Target, the CUB and sushi domain-containing protein 3-like from Branchiostoma: MLWCWKLILVTTWMLHRHTGHAQEWGDCGGNITGQSSGFVHSPNYPGRYSNNLDCTWTIEVNEWEGVSLTPVSFNLEENFDWLGVYKKGVDNFISLGLFTGTNFTEKLVAWSHTIRLVFRTDYSYSEDGFKIHFEGNKITEKI

Starting binder, a nanobody (VHH): EVQLVESGGGVVQPGGSLRLSCVASRIDFSNSDVAWYRQTPGNQRDWLATITNNGQTNYADSVKGRFTVSRDNAKNTVYLQMNSLRPEDTALYYCRDFNNTYWGQGTLVTVSS

Folding the sequences together gives this model.
């Protein structure tokens, strides 16, 4: 009886530790809400992404925060496969950058609580893809 | 159906200029990030230039200083101004909307004397 309880607790604890890091989104697109941080990665990451992808993630953090993106890894077919990063404006989404090849290397601060990632691949050649850490940062700095 | 229509291609002498246009149908192009590509003999596709929906531009080294991408959102149009054209610029030129996965027919540019 006591040994069975300890085994149940150990397995529950091991499963929690195994799945206890920040949540990840690796399906082709989705709406990410109610999270203060996590990861978005290309489909099949860390394997090669597929051709002909059209993936859109919308990330919404707390309305008093700005979204920051930190690339963990980024390798796309240069100039043919792109990750577009956009912030929510009044009536549209405003481009913050278009990234390809290995050129997304620095943290990007959107100064908006809502961003959109658009991943588009053509029908040929792929690479290892991307993994990006997002987080909501309190907007405590004045302009 | 959404279509991108390229125009303004033609035959021009070396050192000449052409202005290409990319017009989208059935979408508001002003919210799109747009790129220009060309396909040369041997089916090599080259990226040339990109313009974001807020007007930021980037160029391939091979065309920087000679080509200029611009947009006129009132006309739903993106332009490629090509100056100081060379025979190696002979290609079929395409535009691409990053919200649209289709490649159009393109517009042919031939640079020859």
């Amino acid at each position: 009886m006591l040994w069975c309880w300890k085994l149940i607790l150990v397995t529950t604890w091991m499963l929690h530790r195994h799945t206890g890091h920040a949540q990840e989104w690796g399906d082709c697109g989705g709406n990410i809400t109610g999270q203060s941080s996590g990861f978005v990665h290309s489909p099949n990451y860390p394997g090669r992404y597929s051709n002909n992808l059209d993936c859109t993630w919308t990330i919404e953090v707390n309305e008093w925060e700005g979204v920051s993106l930190t690339p963990v890894s980024f390798n796309l077919e240069e100039n043919f496969d792109w990750l577009g990063v956009y912030k929510k404006g009044v009536d549209n989404f405003i481009s913050l950058g278009l990234f390809t090849g290995t050129n997304f290397t620095e943290k990007l601060v959107a100064w908006s609580h809502t961003i959109r990632l658009v991943f588009r691949t053509d029908y040929s050649y792929s690479e290892d893809g991307f993994k990006i850490h997002f987080e909501g940062n309190k907007i405590t700095e004045k302009i | 159906e959404v279509q991108l229509v390229e125009s303004g291609g033609g035959v021009v002498q070396p050192g000449g200029s052409l202005r290409l246009s990319c017009v989208a149908s059935r979408i508001d192009f002003s919210n799109s990030d747009v790129a220009w590509y060309r396909q040369t003999p041997g089916n090599q596709r080259d990226w040339l230039a990109t313009i974001t929906n807020n007007g930021q531009t980037n160029y391939a080294d091979s065309v920087k200083g000679r080509f200029t991408v611009s947009r006129d959102n009132a006309k739903n149009t993106v332009y490629l101004q090509m100056n100081s054209l060379r025979p190696e610029d002979t290609a079929l030129y395409y535009c691409r909307d990053f919200n649209n996965t289709y490649w159009g027919q393109g517009t042919l540019v031939t640079v020859s004397s």

The site combined an aromatic patch around target Phe80 and Trp82 with a strand surface bearing Tyr86, Phe93, Ile94, Ser95 and Leu98. Binder framework residues Tyr37, Arg45 and Trp47 covered the patch, the CDR1 and CDR2 loops met the strands, and CDR3 reached target Trp82 and Arg120. Residues are numbered sequentially along each chain, not by an antibody scheme. All structures and effects on binding were computed, and none was tested experimentally. Each step edited the template, meaning the best design up to that point.

In step 1, changing binder phenylalanine 98 to histidine was predicted to impair binding severely. This CDR3 phenylalanine had rested against target Trp82 and Leu98, with its backbone hydrogen-bonded to Arg120. The variant could not be placed reliably, but a polar imidazole probably suited these hydrophobic neighbours poorly.

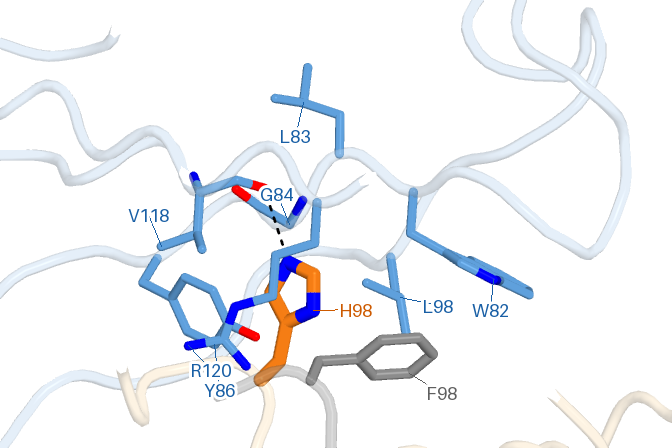
Phenylalanine 98 (gray) to histidine (orange), with target residues including Trp82, Leu98 and Arg120 in blue. In every panel, a dashed line is a polar contact in that particular model; the discussion ignores those that don't recur across predictions.

Step 2, binder aspartate 33 to asparagine, was expected to give a weaker binder. From CDR1, the aspartate had hydrogen-bonded to target Tyr86 and Ser95 and lain against Tyr86 and Leu98. No dependable binding mode emerged for the similarly sized amide, suggesting that the charged carboxylate mattered.

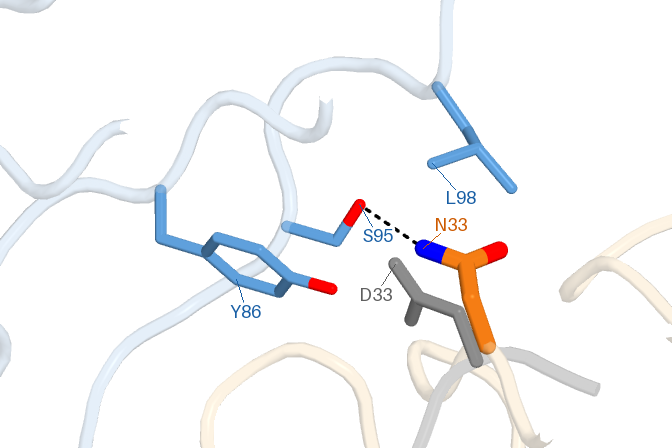
Aspartate 33 to asparagine, beside target Tyr86, Ser95 and Leu98.

Step 3 changed binder asparagine 54 to tryptophan and was predicted to impair binding greatly. The CDR2 asparagine had touched target Ile94 and hydrogen-bonded to the Ser95 backbone. The variant's placement was uncertain, although a bulky indole would plausibly struggle to approach the strand as closely.

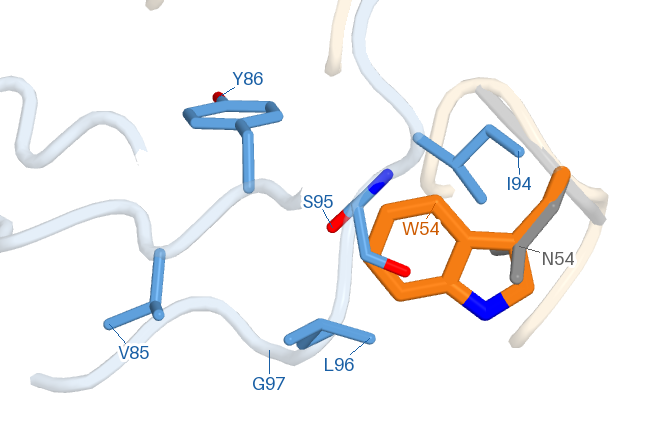
Asparagine 54 to tryptophan, overlaid on the template's pose near target Ile94 and Ser95.

A much weaker binder was expected from step 4, binder aspartate 33 to tryptophan. The edit removed the carboxylate that had bonded to target Tyr86 and Ser95, and left no trustworthy pose. The large ring may have been both too bulky and unable to satisfy those partners.

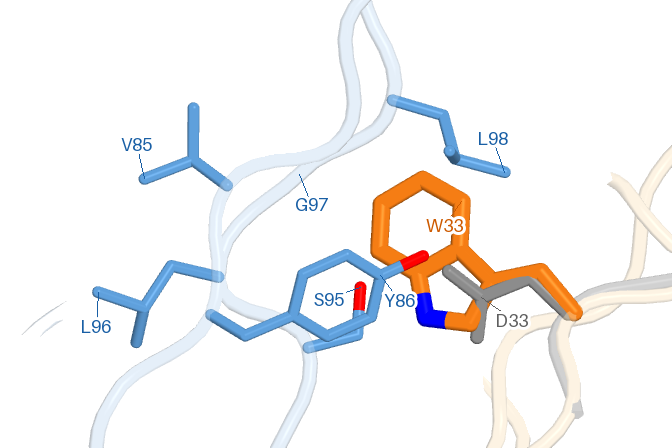
Aspartate 33 to tryptophan, overlaid on the template's pose near target Tyr86, Ser95 and Leu98.

In step 5, binder aspartate 33 to phenylalanine was also predicted to impair binding severely. The complex again lacked a reliable arrangement. A phenyl ring might have suited target Leu98, but it could not replace the hydrogen bonds to Tyr86 and Ser95. The starting design remained the template.

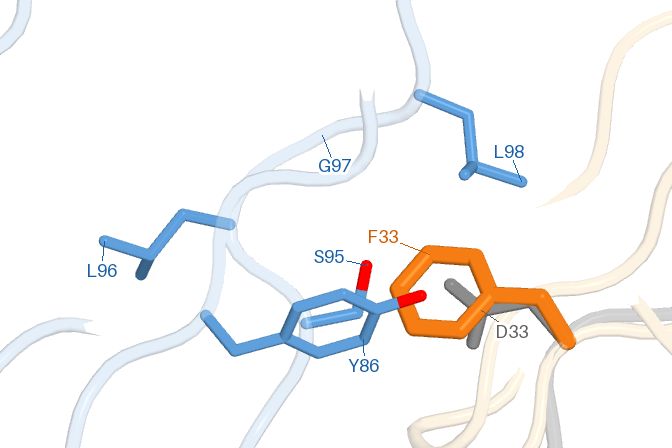
Aspartate 33 to phenylalanine, overlaid on the template's pose near target Tyr86, Ser95 and Leu98.

Step 6, binder threonine 101 to asparagine, was predicted to improve binding and was carried forward. The CDR3 threonine had only grazed target Arg120, whereas asparagine settled against it. The longer side chain probably reached the arginine more easily while remaining polar enough for a charged neighbour.

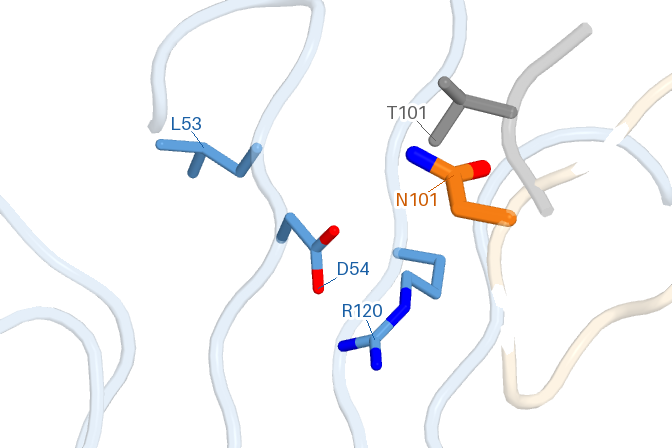
Threonine 101 to asparagine, beside target Leu53, Asp54 and Arg120.

The step 7 variant, binder threonine 50 to isoleucine, was expected to be a weaker binder and was set aside. Isoleucine turned this CDR2 position's marginal contact with target Trp82 and Leu98 into close packing. However, hydrogen bonds from binder Asp33 to target Ser95 and from binder Tyr37 to target Trp82 disappeared, suggesting that the extra bulk disturbed its neighbours.

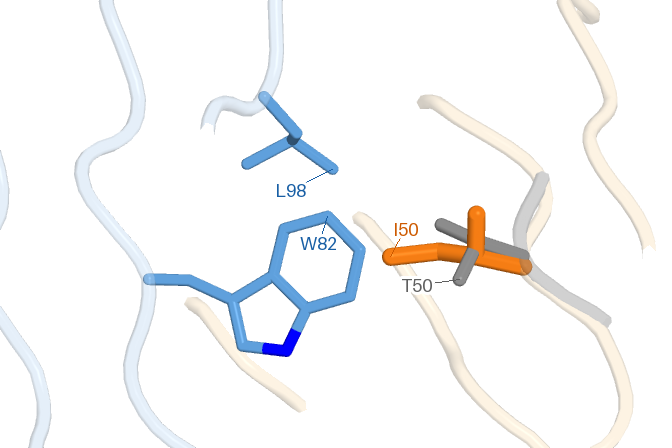
Threonine 50 to isoleucine, beside target Trp82 and Leu98.

Step 8 changed binder phenylalanine 98 to isoleucine, and the result, expected to be a stronger binder, became the template. The ring had by then contacted target Trp82, Gly84, Leu98, Val118 and Arg120, of which isoleucine kept only Trp82. Binder Asn31 and Asp33 also lost their respective hydrogen bonds to target Asn92 and Ser95, and binder Arg45 lost its salt bridge to target Asp122. These losses did not explain the gain, though a compact hydrophobic side chain may have fitted more comfortably.

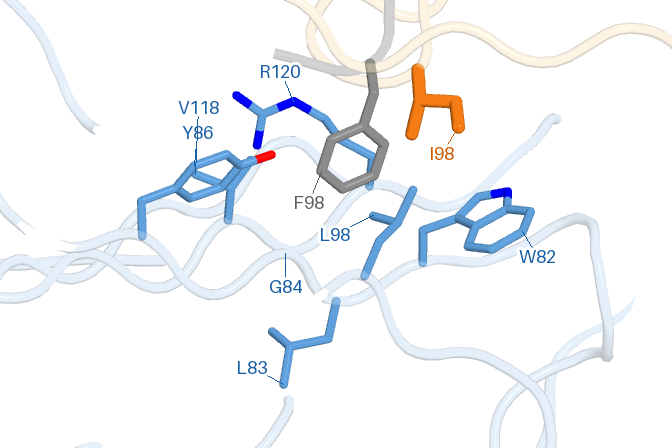
Phenylalanine 98 to isoleucine, beside target Trp82, Gly84, Leu98, Val118 and Arg120.

Step 9 repeated binder threonine 50 to isoleucine on the new template, where it was predicted to impair binding greatly. Isoleucine again pressed against target Trp82 and Leu98, which threonine had only brushed, and binder Asn31 regained its hydrogen bond to target Asn92. The contacts did not account for the penalty, but both backgrounds favored the smaller, polar threonine.

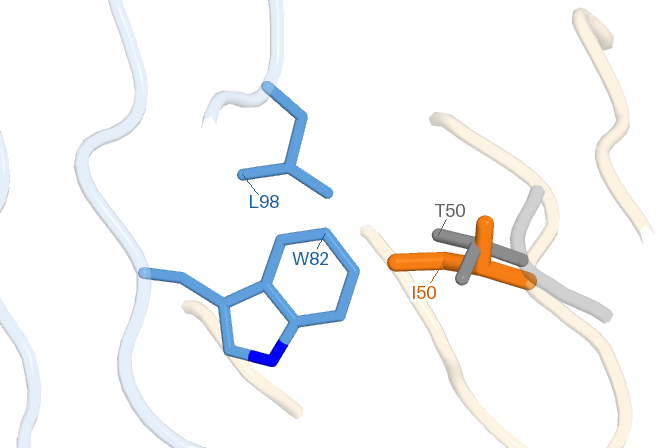
Threonine 50 to isoleucine, with target Trp82 and Leu98.

With binder isoleucine 98 to serine, step 10 was expected to yield a much weaker binder. Isoleucine had leaned on target Trp82, while the serine variant had no well-defined pose. A short, hydroxyl-bearing side chain probably offered too little nonpolar surface to the indole.

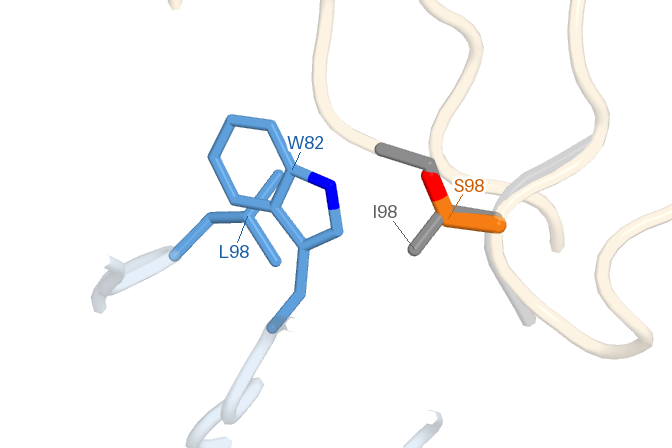
Isoleucine 98 to serine, overlaid on the template's pose near target Trp82 and Leu98.

Step 11, binder asparagine 53 to tryptophan, was predicted to impair binding severely. The CDR2 asparagine had hydrogen-bonded to the backbone of target Phe93 and Ser95, whereas tryptophan merely skimmed Ser95. Binder Asp33 also lost target Tyr86, and binder Trp47 exchanged target Trp82 for Phe80. Renewed contact between binder Asn101 and target Arg120 apparently could not offset the lost grip on the strand.

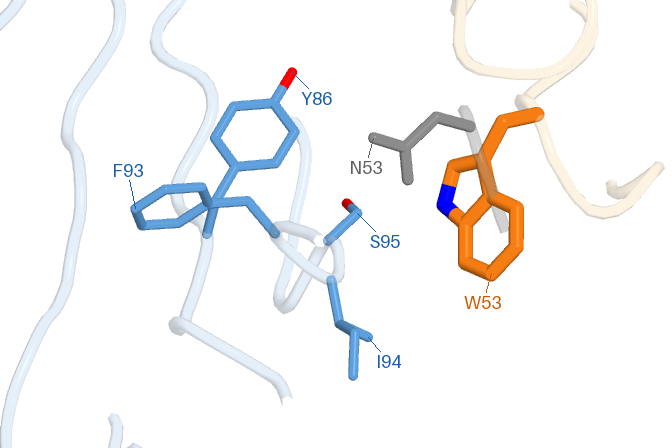
Asparagine 53 to tryptophan, beside target Tyr86, Phe93, Ile94 and Ser95.

In step 12, binder asparagine 99 to aspartate was expected to make a much weaker binder. Both residues hydrogen-bonded to target Tyr86 and, through the CDR3 backbone, to target Arg120, so the contacts offered no explanation. One possibility was the cost of partly burying a new negative charge.

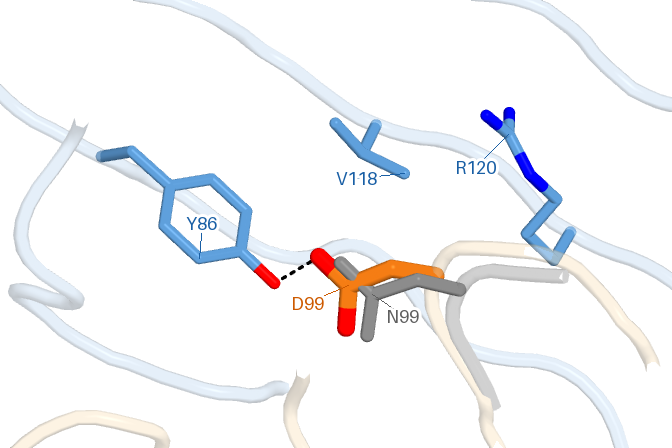
Asparagine 99 to aspartate, beside target Tyr86, Val118 and Arg120.

Changing binder aspartate 33 to glutamine in step 13 was predicted to impair binding greatly. Glutamine stayed against target Leu98 but left Tyr86 and hydrogen-bonded to Ser95. Binder Gln44 and Arg45 gained contacts with target Tyr125 and Tyr123, respectively, while binder Arg45, Trp47 and Asn53 lost theirs with target Phe80, Trp82 and Phe93. Together with the earlier replacements, this suggested that position 33 needed both short reach and negative charge.

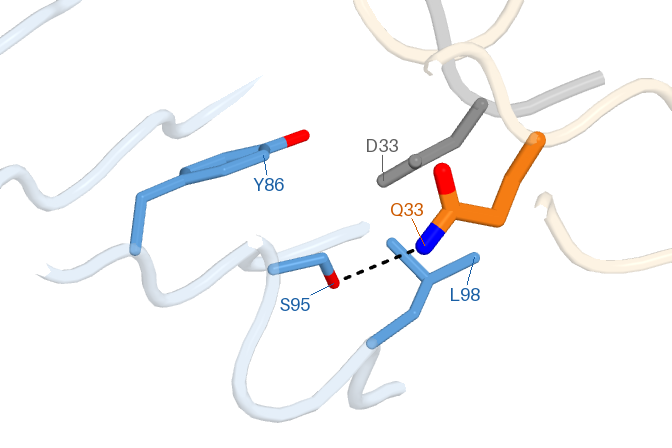
Aspartate 33 to glutamine, beside target Tyr86, Ser95 and Leu98.

Step 14, binder isoleucine 98 to alanine, produced a design expected to be a far weaker binder. It could not be positioned with confidence. A methyl group was presumably too small to replace isoleucine against target Trp82, implying that size mattered as well as nonpolar character.

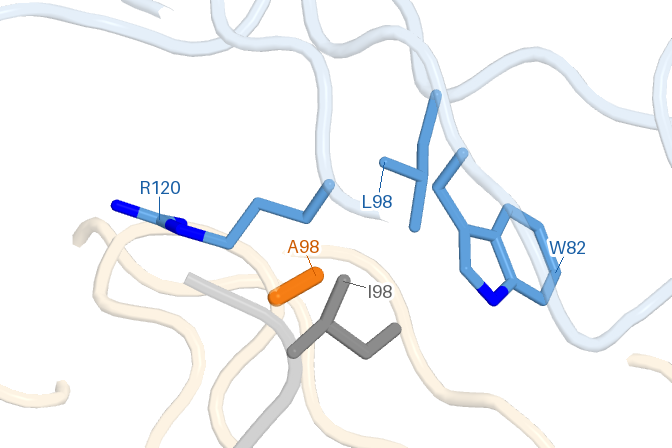
Isoleucine 98 to alanine, beside target Trp82, Leu98 and Arg120.

Step 15 changed binder arginine 96 to glycine and was predicted to impair binding severely. The CDR3 arginine had hydrogen-bonded to the target Phe80 backbone, but glycine held no lasting contact and the nanobody shifted. Binder Arg45 moved against target Asp122 and Tyr123, binder Trp47 traded target Trp82 for Phe80, and binder Asp33 lost target Tyr86. The arginine therefore seemed to help orient the whole interface.

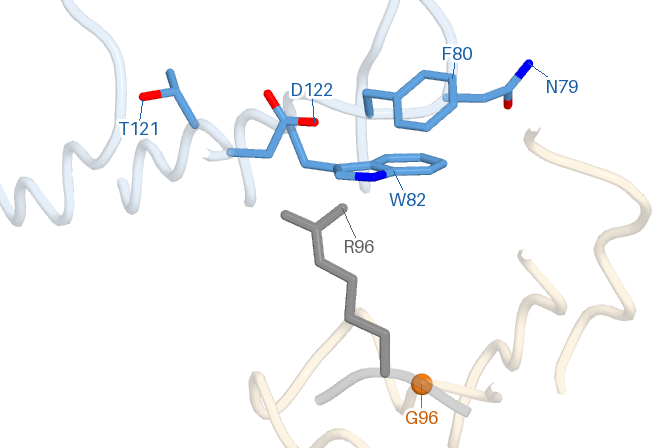
Arginine 96 to glycine, beside target Asn79, Phe80, Trp82 and Asp122.

A weaker binder was expected from step 16, binder threonine 52 to proline. Threonine had rested on target Ser95, whereas proline made no consistent contact. Binder Gln44, Trp47 and Thr50 gained packing with target Tyr125, Phe80 and Trp82, respectively, but binder Asp33, Arg45 and Trp47 lost it with target Tyr86, Phe80 and Trp82. Proline's constrained backbone may have reshaped CDR2. The step 8 design remained the template.

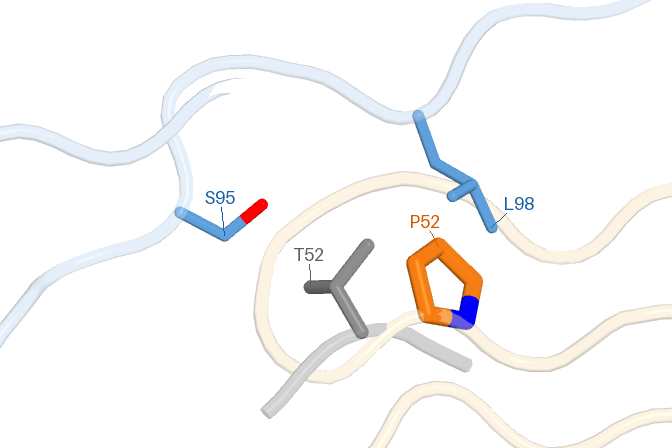
Threonine 52 to proline, beside target Ser95 and Leu98.

In step 17, binder glutamine 56 to lysine was predicted to improve binding and was retained. The CDR2 glutamine had lightly touched target Ser95 and Leu96, and lysine had no persistent partner. Elsewhere, binder Arg45, Thr50 and Asn101 gained packing with target Tyr123, Leu98 and Arg120, respectively. The benefit may thus have been indirect, since no contact of the lysine explained it.

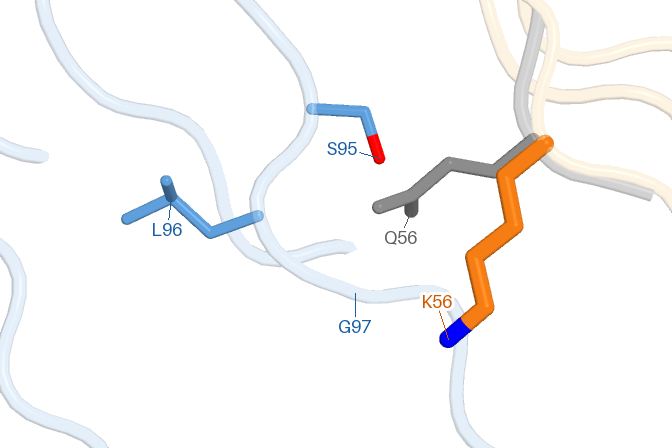
Glutamine 56 to lysine, beside target Ser95, Leu96 and Gly97.

The best design combined threonine 101 to asparagine, phenylalanine 98 to isoleucine and glutamine 56 to lysine. It was expected to be a much stronger binder than the starting nanobody, and its interface was modelled with confidence.

Final sequence: EVQLVESGGGVVQPGGSLRLSCVASRIDFSNSDVAWYRQTPGNQRDWLATITNNGKTNYADSVKGRFTVSRDNAKNTVYLQMNSLRPEDTALYYCRDINNNYWGQGTLVTVSS

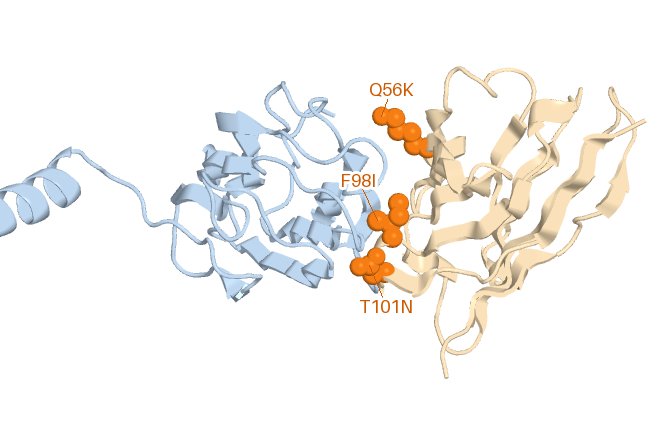
The final complex, with the target in pale blue, the binder in pale orange and the edited side chains as orange spheres.

Overall, the predictions favored a binder that covered the target's aromatic patch and met the neighbouring strands with short polar side chains. At the patch, binder position 98 needed a substantial hydrophobic residue against target Trp82, with isoleucine preferred to phenylalanine, and binder Arg96 held the target Phe80 backbone. Framework Tyr37, Arg45 and Trp47 completed this surface, although they were never edited. Along the strands, the favored binder residues were Asp33 facing target Tyr86, Asn53 and Asn54 bonding to the target backbone, neutral Asn99, and threonines at 50 and 52. At the margins, the models preferred binder Asn101 against target Arg120, and lysine at binder position 56. They disfavored bulky aromatics at binder positions 33, 53 and 54, amides at 33, small or polar residues at 98, aspartate at 99, glycine at 96, proline at 52 and, despite its added packing, isoleucine at 50.